Client: My target is an Hpt domain-containing protein from a Calditrichota bacterium: MGEVLNREELMARVDNDLELLGELIELYREDAPELLEQVRKAIEEHHGPNLKHYAHTLKGAVGNFCAQRAYELAYKLEKAGAENDFSTAAQDYQALVEELQRVEQALDGLASECAAGSSV

My starting nanobody, numbered sequentially along the chain, is: QVQLVESGGGLVQAGGSLRLSCAASGSIFSMKSMGWYRQAPGKQREVVATSTRKGSAKYADSVKGRFTISRDNDKNTVDLQMNNLKPEDTADYYCRALILYSDDGYQAYWGQGTQVTVSS

Computed backbone of the complex, before any changes:
Amino acid sequence: MGEVLNREELMARVDNDLELLGELIELYREDAPELLEQVRKAIEEHHGPNLKHYAHTLKGAVGNFCAQRAYELAYKLEKAGAENDFSTAAQDYQALVEELQRVEQALDGLASECAAGSSV
Amino acid sequence: QVQLVESGGGLVQAGGSLRLSCAASGSIFSMKSMGWYRQAPGKQREVVATSTRKGSAKYADSVKGRFTISRDNDKNTVDLQMNNLKPEDTADYYCRALILYSDDGYQAYWGQGTQVTVSS
Repeated sequence: MGEVLNREELMARVDNDLELLGELIELYREDAPELLEQVRKAIEEHHGPNLKHYAHTLKGAVGNFCAQRAYELAYKLEKAGAENDFSTAAQDYQALVEELQRVEQALDGLASECAAGSSV
Repeated sequence: QVQLVESGGGLVQAGGSLRLSCAASGSIFSMKSMGWYRQAPGKQREVVATSTRKGSAKYADSVKGRFTISRDNDKNTVDLQMNNLKPEDTADYYCRALILYSDDGYQAYWGQGTQVTVSS
């Protein structure tokens, strides 16, 4: 229903600096796989503190890109970790994986715009 | 919290070399990218070189082959070796760190800058 990324808010957050945006995208791509794997492991092990920690960090990372649905899913997993309530964690993790795939596709589009010099 | 201190700037003749150094204080585990930017009089600030914690380095086209970024995670420093300097390299040079905080996502921290002047 809404955008995968709120593009207007994102561009305002980076002050329309396409070089910074491109750098953040690359940094996110380095960080996200490990963060997501740590979330998966915490759920498998029923490790509340780790689930809280890694989901919180992933929430912050996707929040930089104004990815509201990914943010909300990461937040739900963070709360699950804080409460030691894993009853929906596997389902929420799968939904997060799917949403992060959509985030990656949206970031690919933005990265291509930065490389092509066709901003605006 | 995070403080970045640049050094190594100065006046140099064209064809010469300088080595800039940036020492960072604060949490080294959170410093996901460090790099150098520059701003010449009357121009917008531009990226010169960046290095991720995993060692991925990127350079502006105008400095490739002449500048080398290196990062020492033990000393928490990032250096820029600038060779074959040209008058168009004259600028204020800024160190910048990108830090991933669990609470706040990616945040940028800047040094105060060091002046490089390349005379013909």

Consultant: Every structure and binding effect here is a computational prediction, not a measurement.

Client: Does T52S improve complementarity with the target?

Consultant: Yes, predicted binding improves. In CDR2, serine keeps threonine's hydrogen bond to target Glu30 but no longer nestles against it. The nanobody resettles, bringing its Tyr101 against target Asp31 and Ala61 while its Lys32 and Leu98 leave target Leu27. Dropping a methyl group may permit that fit. This variant becomes the parent sequence.

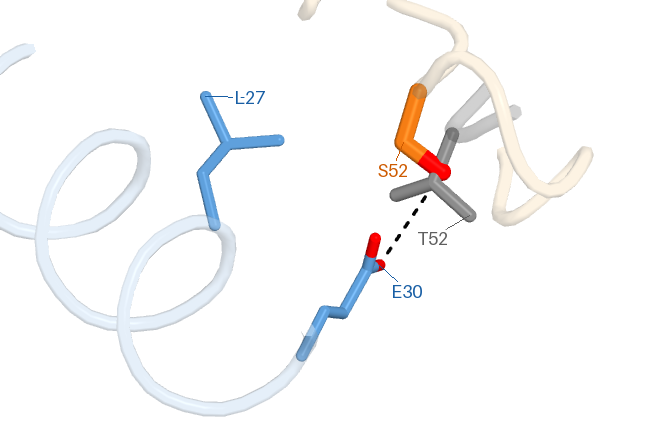
T52S near target Leu27 and Glu30, with the old side chain gray, the new one orange and target residues blue. Only one of the repeated predictions is pictured each time, with dashes for its possible hydrogen bonds; the description keeps to bonds found in a majority of the models.

Client: Is S102P deleterious to binding?

Consultant: Yes, it is predicted to be. In the parent sequence, Ser102 of CDR3 has no lasting contact. Proline reaches target His56, but the nanobody moves and its Lys54, Lys58 and Leu100 lose contacts. Proline's rigid backbone may suit this loop poorly. Serine stays.

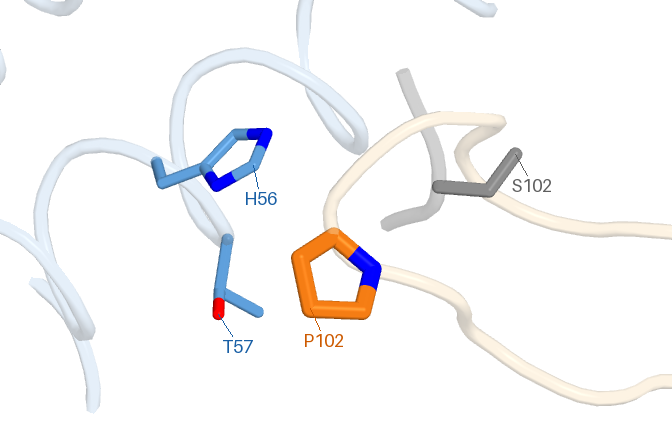
S102P near target His56 and Thr57, with the old binder overlaid on the new pose.

Client: Should I expect K32N to boost binding?

Consultant: Yes, a boost is predicted. Lys32 in CDR1 only grazes target Leu27 and Asp31, whereas asparagine hydrogen-bonds to Asp31. A short amide may sit here more easily than a long, flexible lysine. Asn32 carries forward.

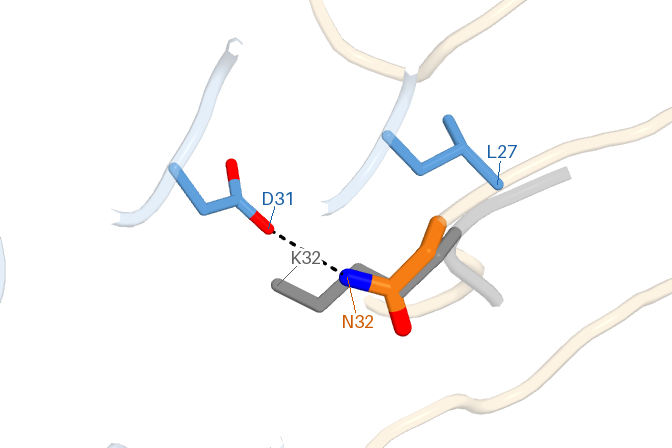
K32N beside target Leu27 and Asp31.

Client: What's the likely effect of F29S with S56R?

Consultant: A predicted gain in binding. Position 29 in CDR1 stays off the target. In CDR2, Ser56 merely brushes target Glu30, while arginine forms a salt bridge with target Glu26. A positive charge suits this acidic helix, though the substitutions' contributions can't be separated. Both join the parent sequence.

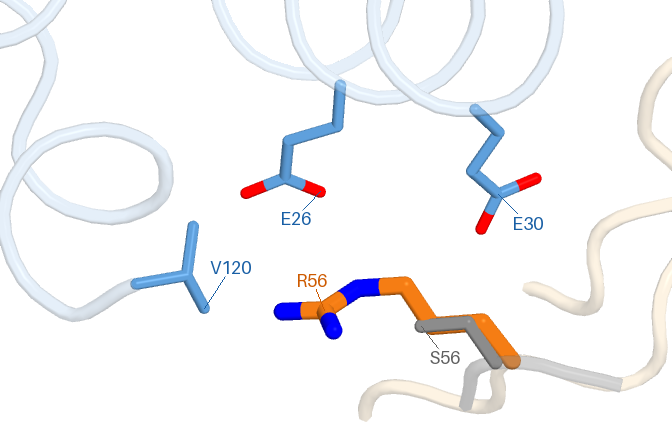
S56R with target Glu26, Glu30 and Val120.

Client: Do L98I and D104E improve complementarity?

Consultant: Yes, modelled binding improves. In CDR3, Leu98 lies against target Leu20 and Glu23; isoleucine instead meets target Leu27, a natural hydrophobic partner. Position 104 makes no lasting contact either way. The nanobody's Asn32 also reaches Leu27 and its framework Tyr37 hydrogen-bonds to target Glu19, although its Arg96 loses a salt bridge to Glu23. The credit belongs to the pair, and both are kept.

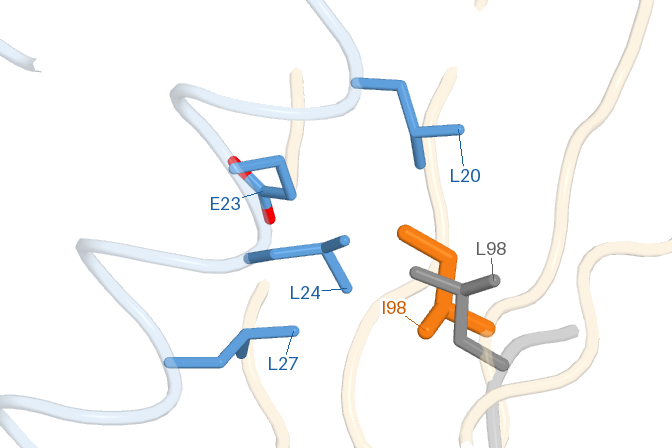
L98I among target Leu20, Glu23, Leu24 and Leu27.

Client: Is S52P with R56Y deleterious?

Consultant: Yes, severely so in the prediction. Proline cannot supply Ser52's hydrogen bond to target Glu30. Arg56, by now bridging target Glu23, Glu26 and Glu30, gives way to an uncharged tyrosine that engages none of them. Either loss could matter, and neither substitution is kept.

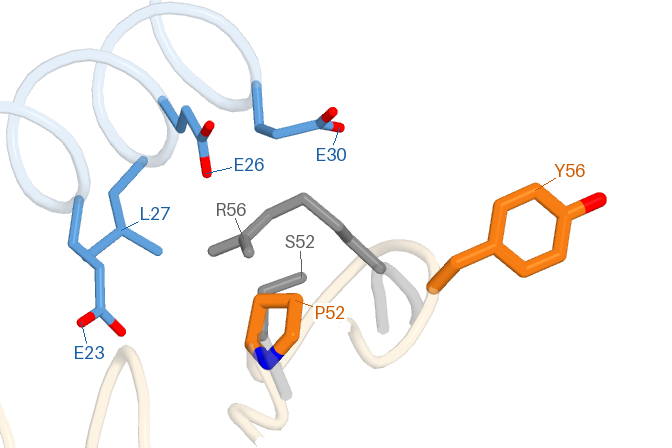
S52P and R56Y facing target Glu23, Glu26, Leu27 and Glu30.

Client: Should I expect a boost from T50V with Y106L?

Consultant: No, expect a decline. Thr50 in CDR2 rests against target Glu23, which valine hardly reaches. Tyr106 in CDR3 covers target Val14, Leu20, Leu24 and Asn64 and hydrogen-bonds to the backbone of target Arg13. Leucine retains only the Leu24 contact and a backbone hydrogen bond to Asn64. It probably covers too little of this largely hydrophobic patch, though valine may share the blame. The parent sequence stands.

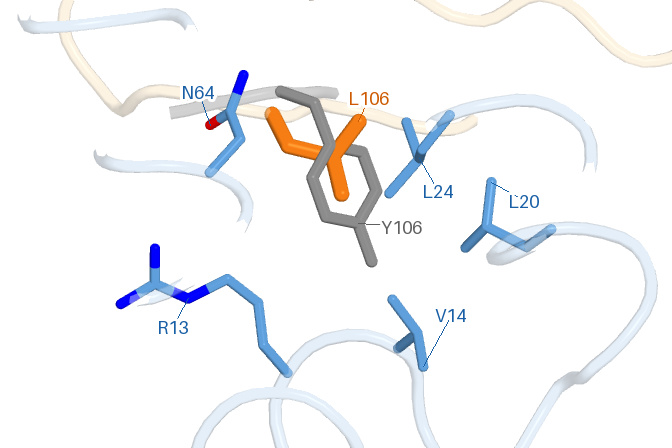
Y106L with target Arg13, Val14, Leu20, Leu24 and Asn64.

Client: What's the likely effect of K54F?

Consultant: A large predicted loss. Lys54 in CDR2 hydrogen-bonds to the backbone of target Glu30 and forms a salt bridge with target Asp31. Phenylalanine still leans on Glu30 but can make neither bond, which suggests the charged tip matters more than bulk. Lysine stays.

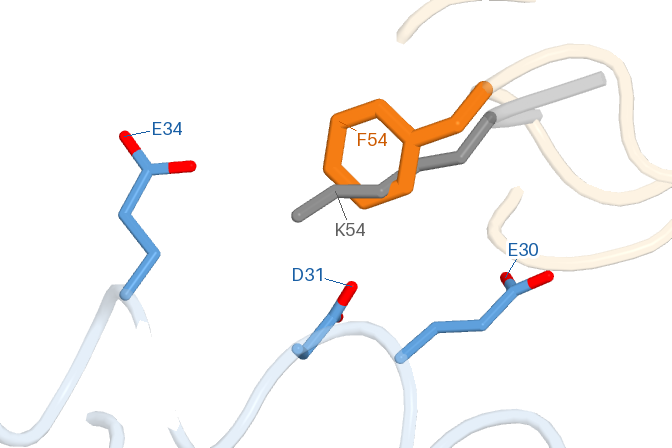
K54F near target Glu30, Asp31 and Glu34.

Client: Do A57I and Q107K improve complementarity?

Consultant: No, predicted binding is essentially unchanged. Position 57 in CDR2 and position 107 in CDR3 stay clear of the target, so the added bulk and charge find no partner. Neither is adopted.

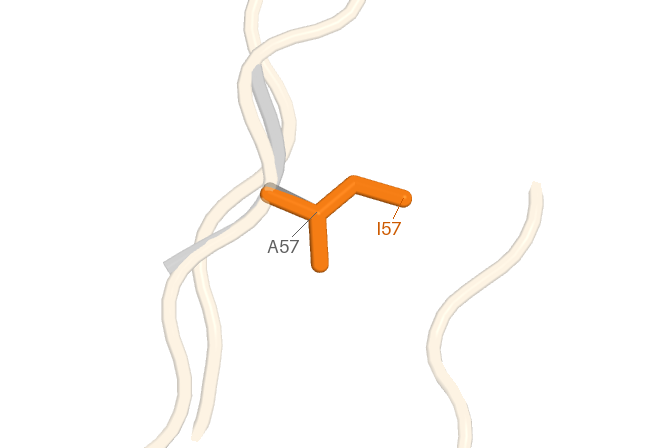
A57I, with no target residue close enough to draw.

Client: Is K58N deleterious?

Consultant: Yes, the prediction is for weaker binding. Lys58 in CDR2 forms a salt bridge with target Glu26, which asparagine replaces with a hydrogen bond. The nanobody's Tyr37 also switches from target Glu19 to Glu23. This acidic surface seems to prefer a charged partner, so lysine remains.

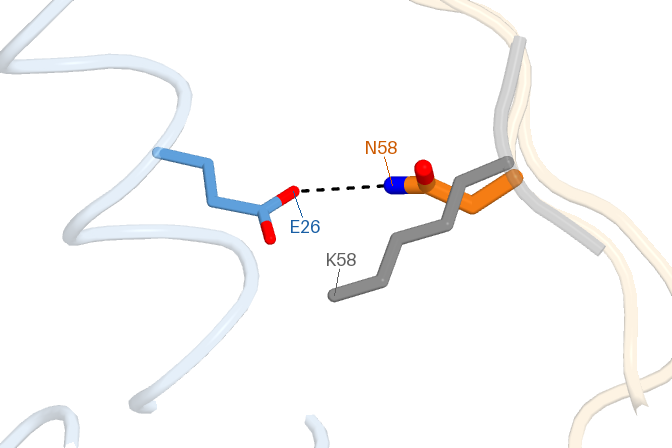
K58N beside target Glu26.

Client: Should I expect I99L to boost binding?

Consultant: No, expect no change. Neither residue at this CDR3 position holds a contact with the target, and they are chemically alike. Ile99 stays.

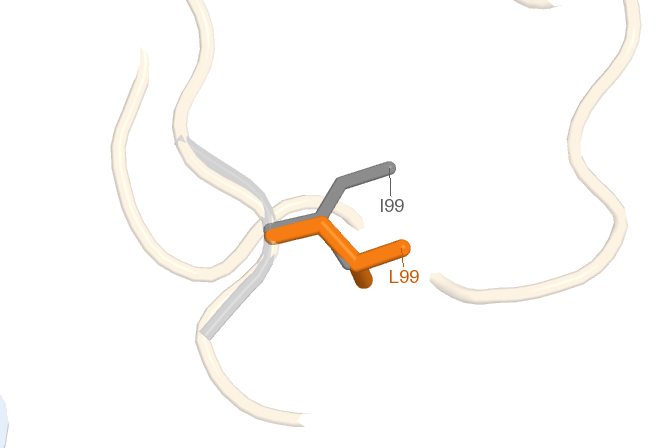
I99L, with no target residue within drawing range.

Client: What's the likely effect of N32K with I98L?

Consultant: A large predicted loss from restoring these starting residues. Asn32 and Ile98 both lie against target Leu27. Their replacements keep that contact, with lysine adding a salt bridge to target Asp31 and leucine reaching target Glu23 and Leu24. Those gains don't explain the decline. The cost may lie elsewhere, as the nanobody's Tyr37 leaves target Glu19 and its Ser33 fits less closely against Glu23. The parent sequence holds.

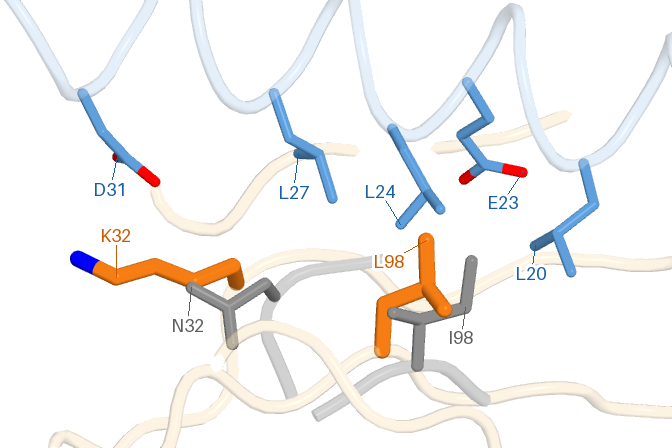
N32K and I98L with target Leu20, Glu23, Leu24, Leu27 and Asp31.

Client: Does S33Y improve complementarity?

Consultant: No, predicted binding worsens sharply. Ser33 in CDR1 sits against target Glu23 and Leu27, hydrogen-bonding to Glu23. Tyrosine touches both but loses the bond, and the nanobody's Tyr37 and Arg96 lose their bonds to target Glu19. The ring is probably too large for this spot. Serine is retained.

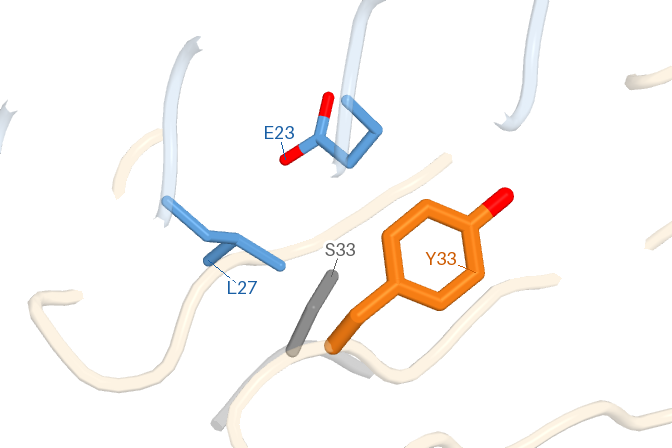
S33Y against target Glu23 and Leu27.

Client: Is T50D with Y106F deleterious?

Consultant: No, it is predicted to be neutral. Aspartate trades Thr50's contact with target Glu23 for a negative charge near both Glu19 and Glu23, perhaps offset by a new salt bridge from the nanobody's Lys58 to Glu23. Phenylalanine loses tyrosine's hydrogen bond to target Arg13 but covers the same patch. The ring may therefore matter more than the hydroxyl, though opposing effects could cancel. Neither substitution is kept.

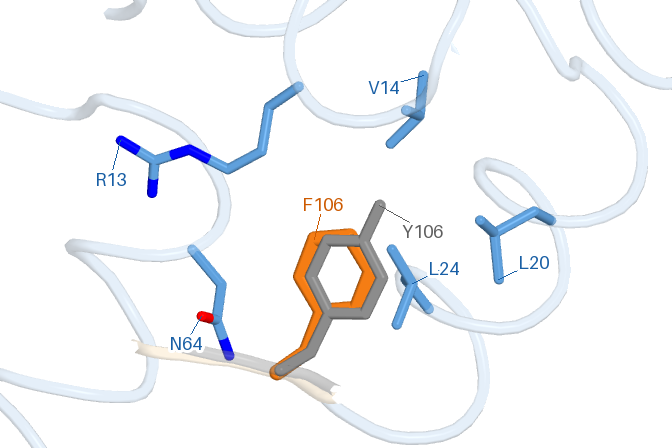
Y106F with target Arg13, Val14, Leu20, Leu24 and Asn64.

Client: Should I expect a boost from S52D with R56K?

Consultant: No, expect a steep decline. Aspartate replaces Ser52's hydrogen bond to target Glu30 with a like charge beside it. Lysine pairs only with Glu30, where arginine's broad charged tip also spans target Glu23 and Glu26. Repulsion and lost salt bridges may both contribute. The parent sequence is unchanged.

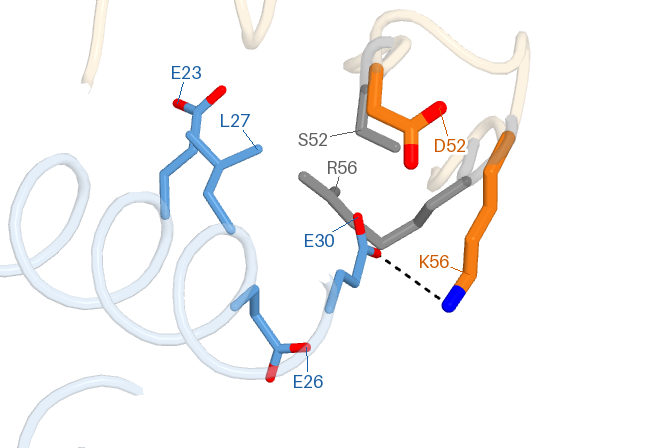
S52D and R56K facing target Glu23, Glu26, Leu27 and Glu30.

Client: What's the likely effect of S33H with S52N?

Consultant: A large predicted loss. The serines hydrogen-bond to target Glu23 and Glu30 respectively, while their bigger replacements only skim the surface. Framework Tyr37 and Val47 also lose target Glu19. Polarity alone seems insufficient without the right size, though either substitution could dominate. Both serines stay.

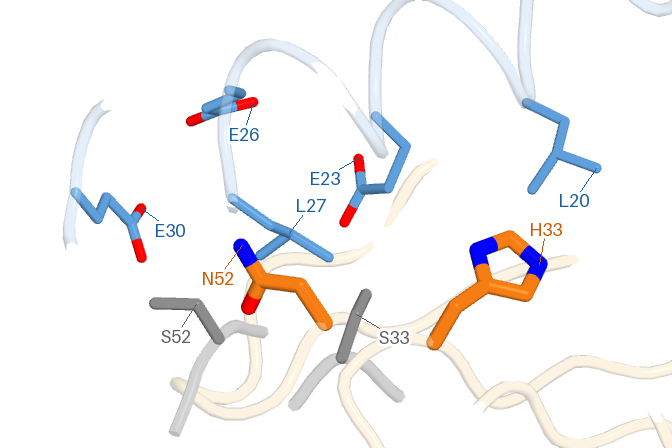
S33H and S52N near target Leu20, Glu23, Glu26, Leu27 and Glu30.

Client: Does Y101F improve complementarity?

Consultant: No, modelled binding is about the same. Tyr101 in CDR3 lies against target Asp31, Thr57 and Ala61 and hydrogen-bonds to Asp31. Phenylalanine gives up that bond but keeps the ring contacts and adds target Leu35, so the hydroxyl appears dispensable. Tyrosine remains.

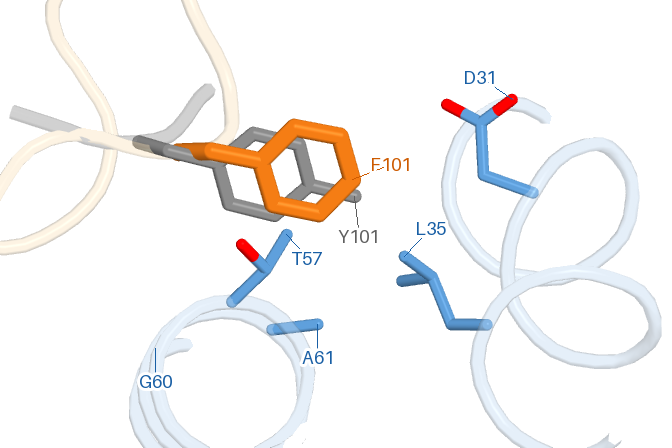
Y101F among target Asp31, Leu35, Thr57, Gly60 and Ala61.

Client: Which design is best overall?

Consultant: The one carrying F29S, K32N, T52S, S56R, L98I and D104E. It is predicted to bind far better than the starting nanobody, with a confidently modelled interface: QVQLVESGGGLVQAGGSLRLSCAASGSISSMNSMGWYRQAPGKQREVVATSSRKGRAKYADSVKGRFTISRDNDKNTVDLQMNNLKPEDTADYYCRAIILYSDEGYQAYWGQGTQVTVSS

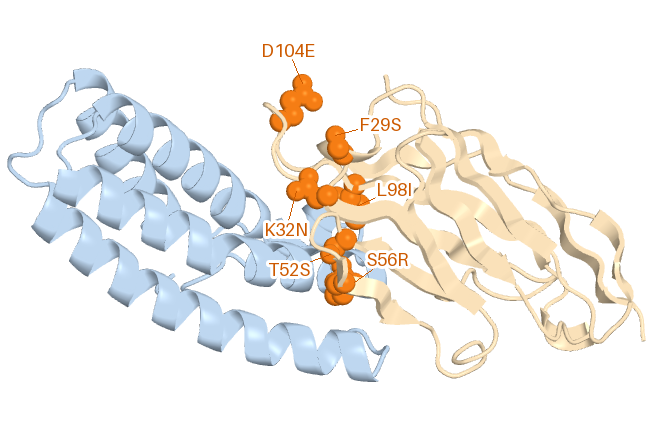
The final complex, with the target pale blue, the binder pale orange and side chains that differ from the start as orange spheres.

Client: What does this target want from a binder?

Consultant: The predictions favor positive charge from CDR2, with Lys54, Arg56 and Lys58 facing target Glu23, Glu26, Glu30 and Asp31. They favor small hydrogen-bonding serines at nanobody positions 33 and 52, and Asn32 and Ile98 alongside Leu100 around target Leu27. Aromatic rings suit CDR3 positions 101 and 106, the first by target Thr57 and Ala61, the second over target Val14, Leu20 and Leu24; their hydroxyls look optional. The nanobody's Tyr37 and Arg96 hold target Glu19, and losing Tyr37's bond there accompanies many of the predicted declines.

The predictions argue against removing those CDR2 charges, enlarging position 33 or putting proline at 102. They also disfavor proline, aspartate or asparagine at 52, lysine at 56 and leucine at 106, although each of those appears only alongside another substitution. An added contact, even a salt bridge, does not ensure better predicted binding when the rest of the interface rearranges.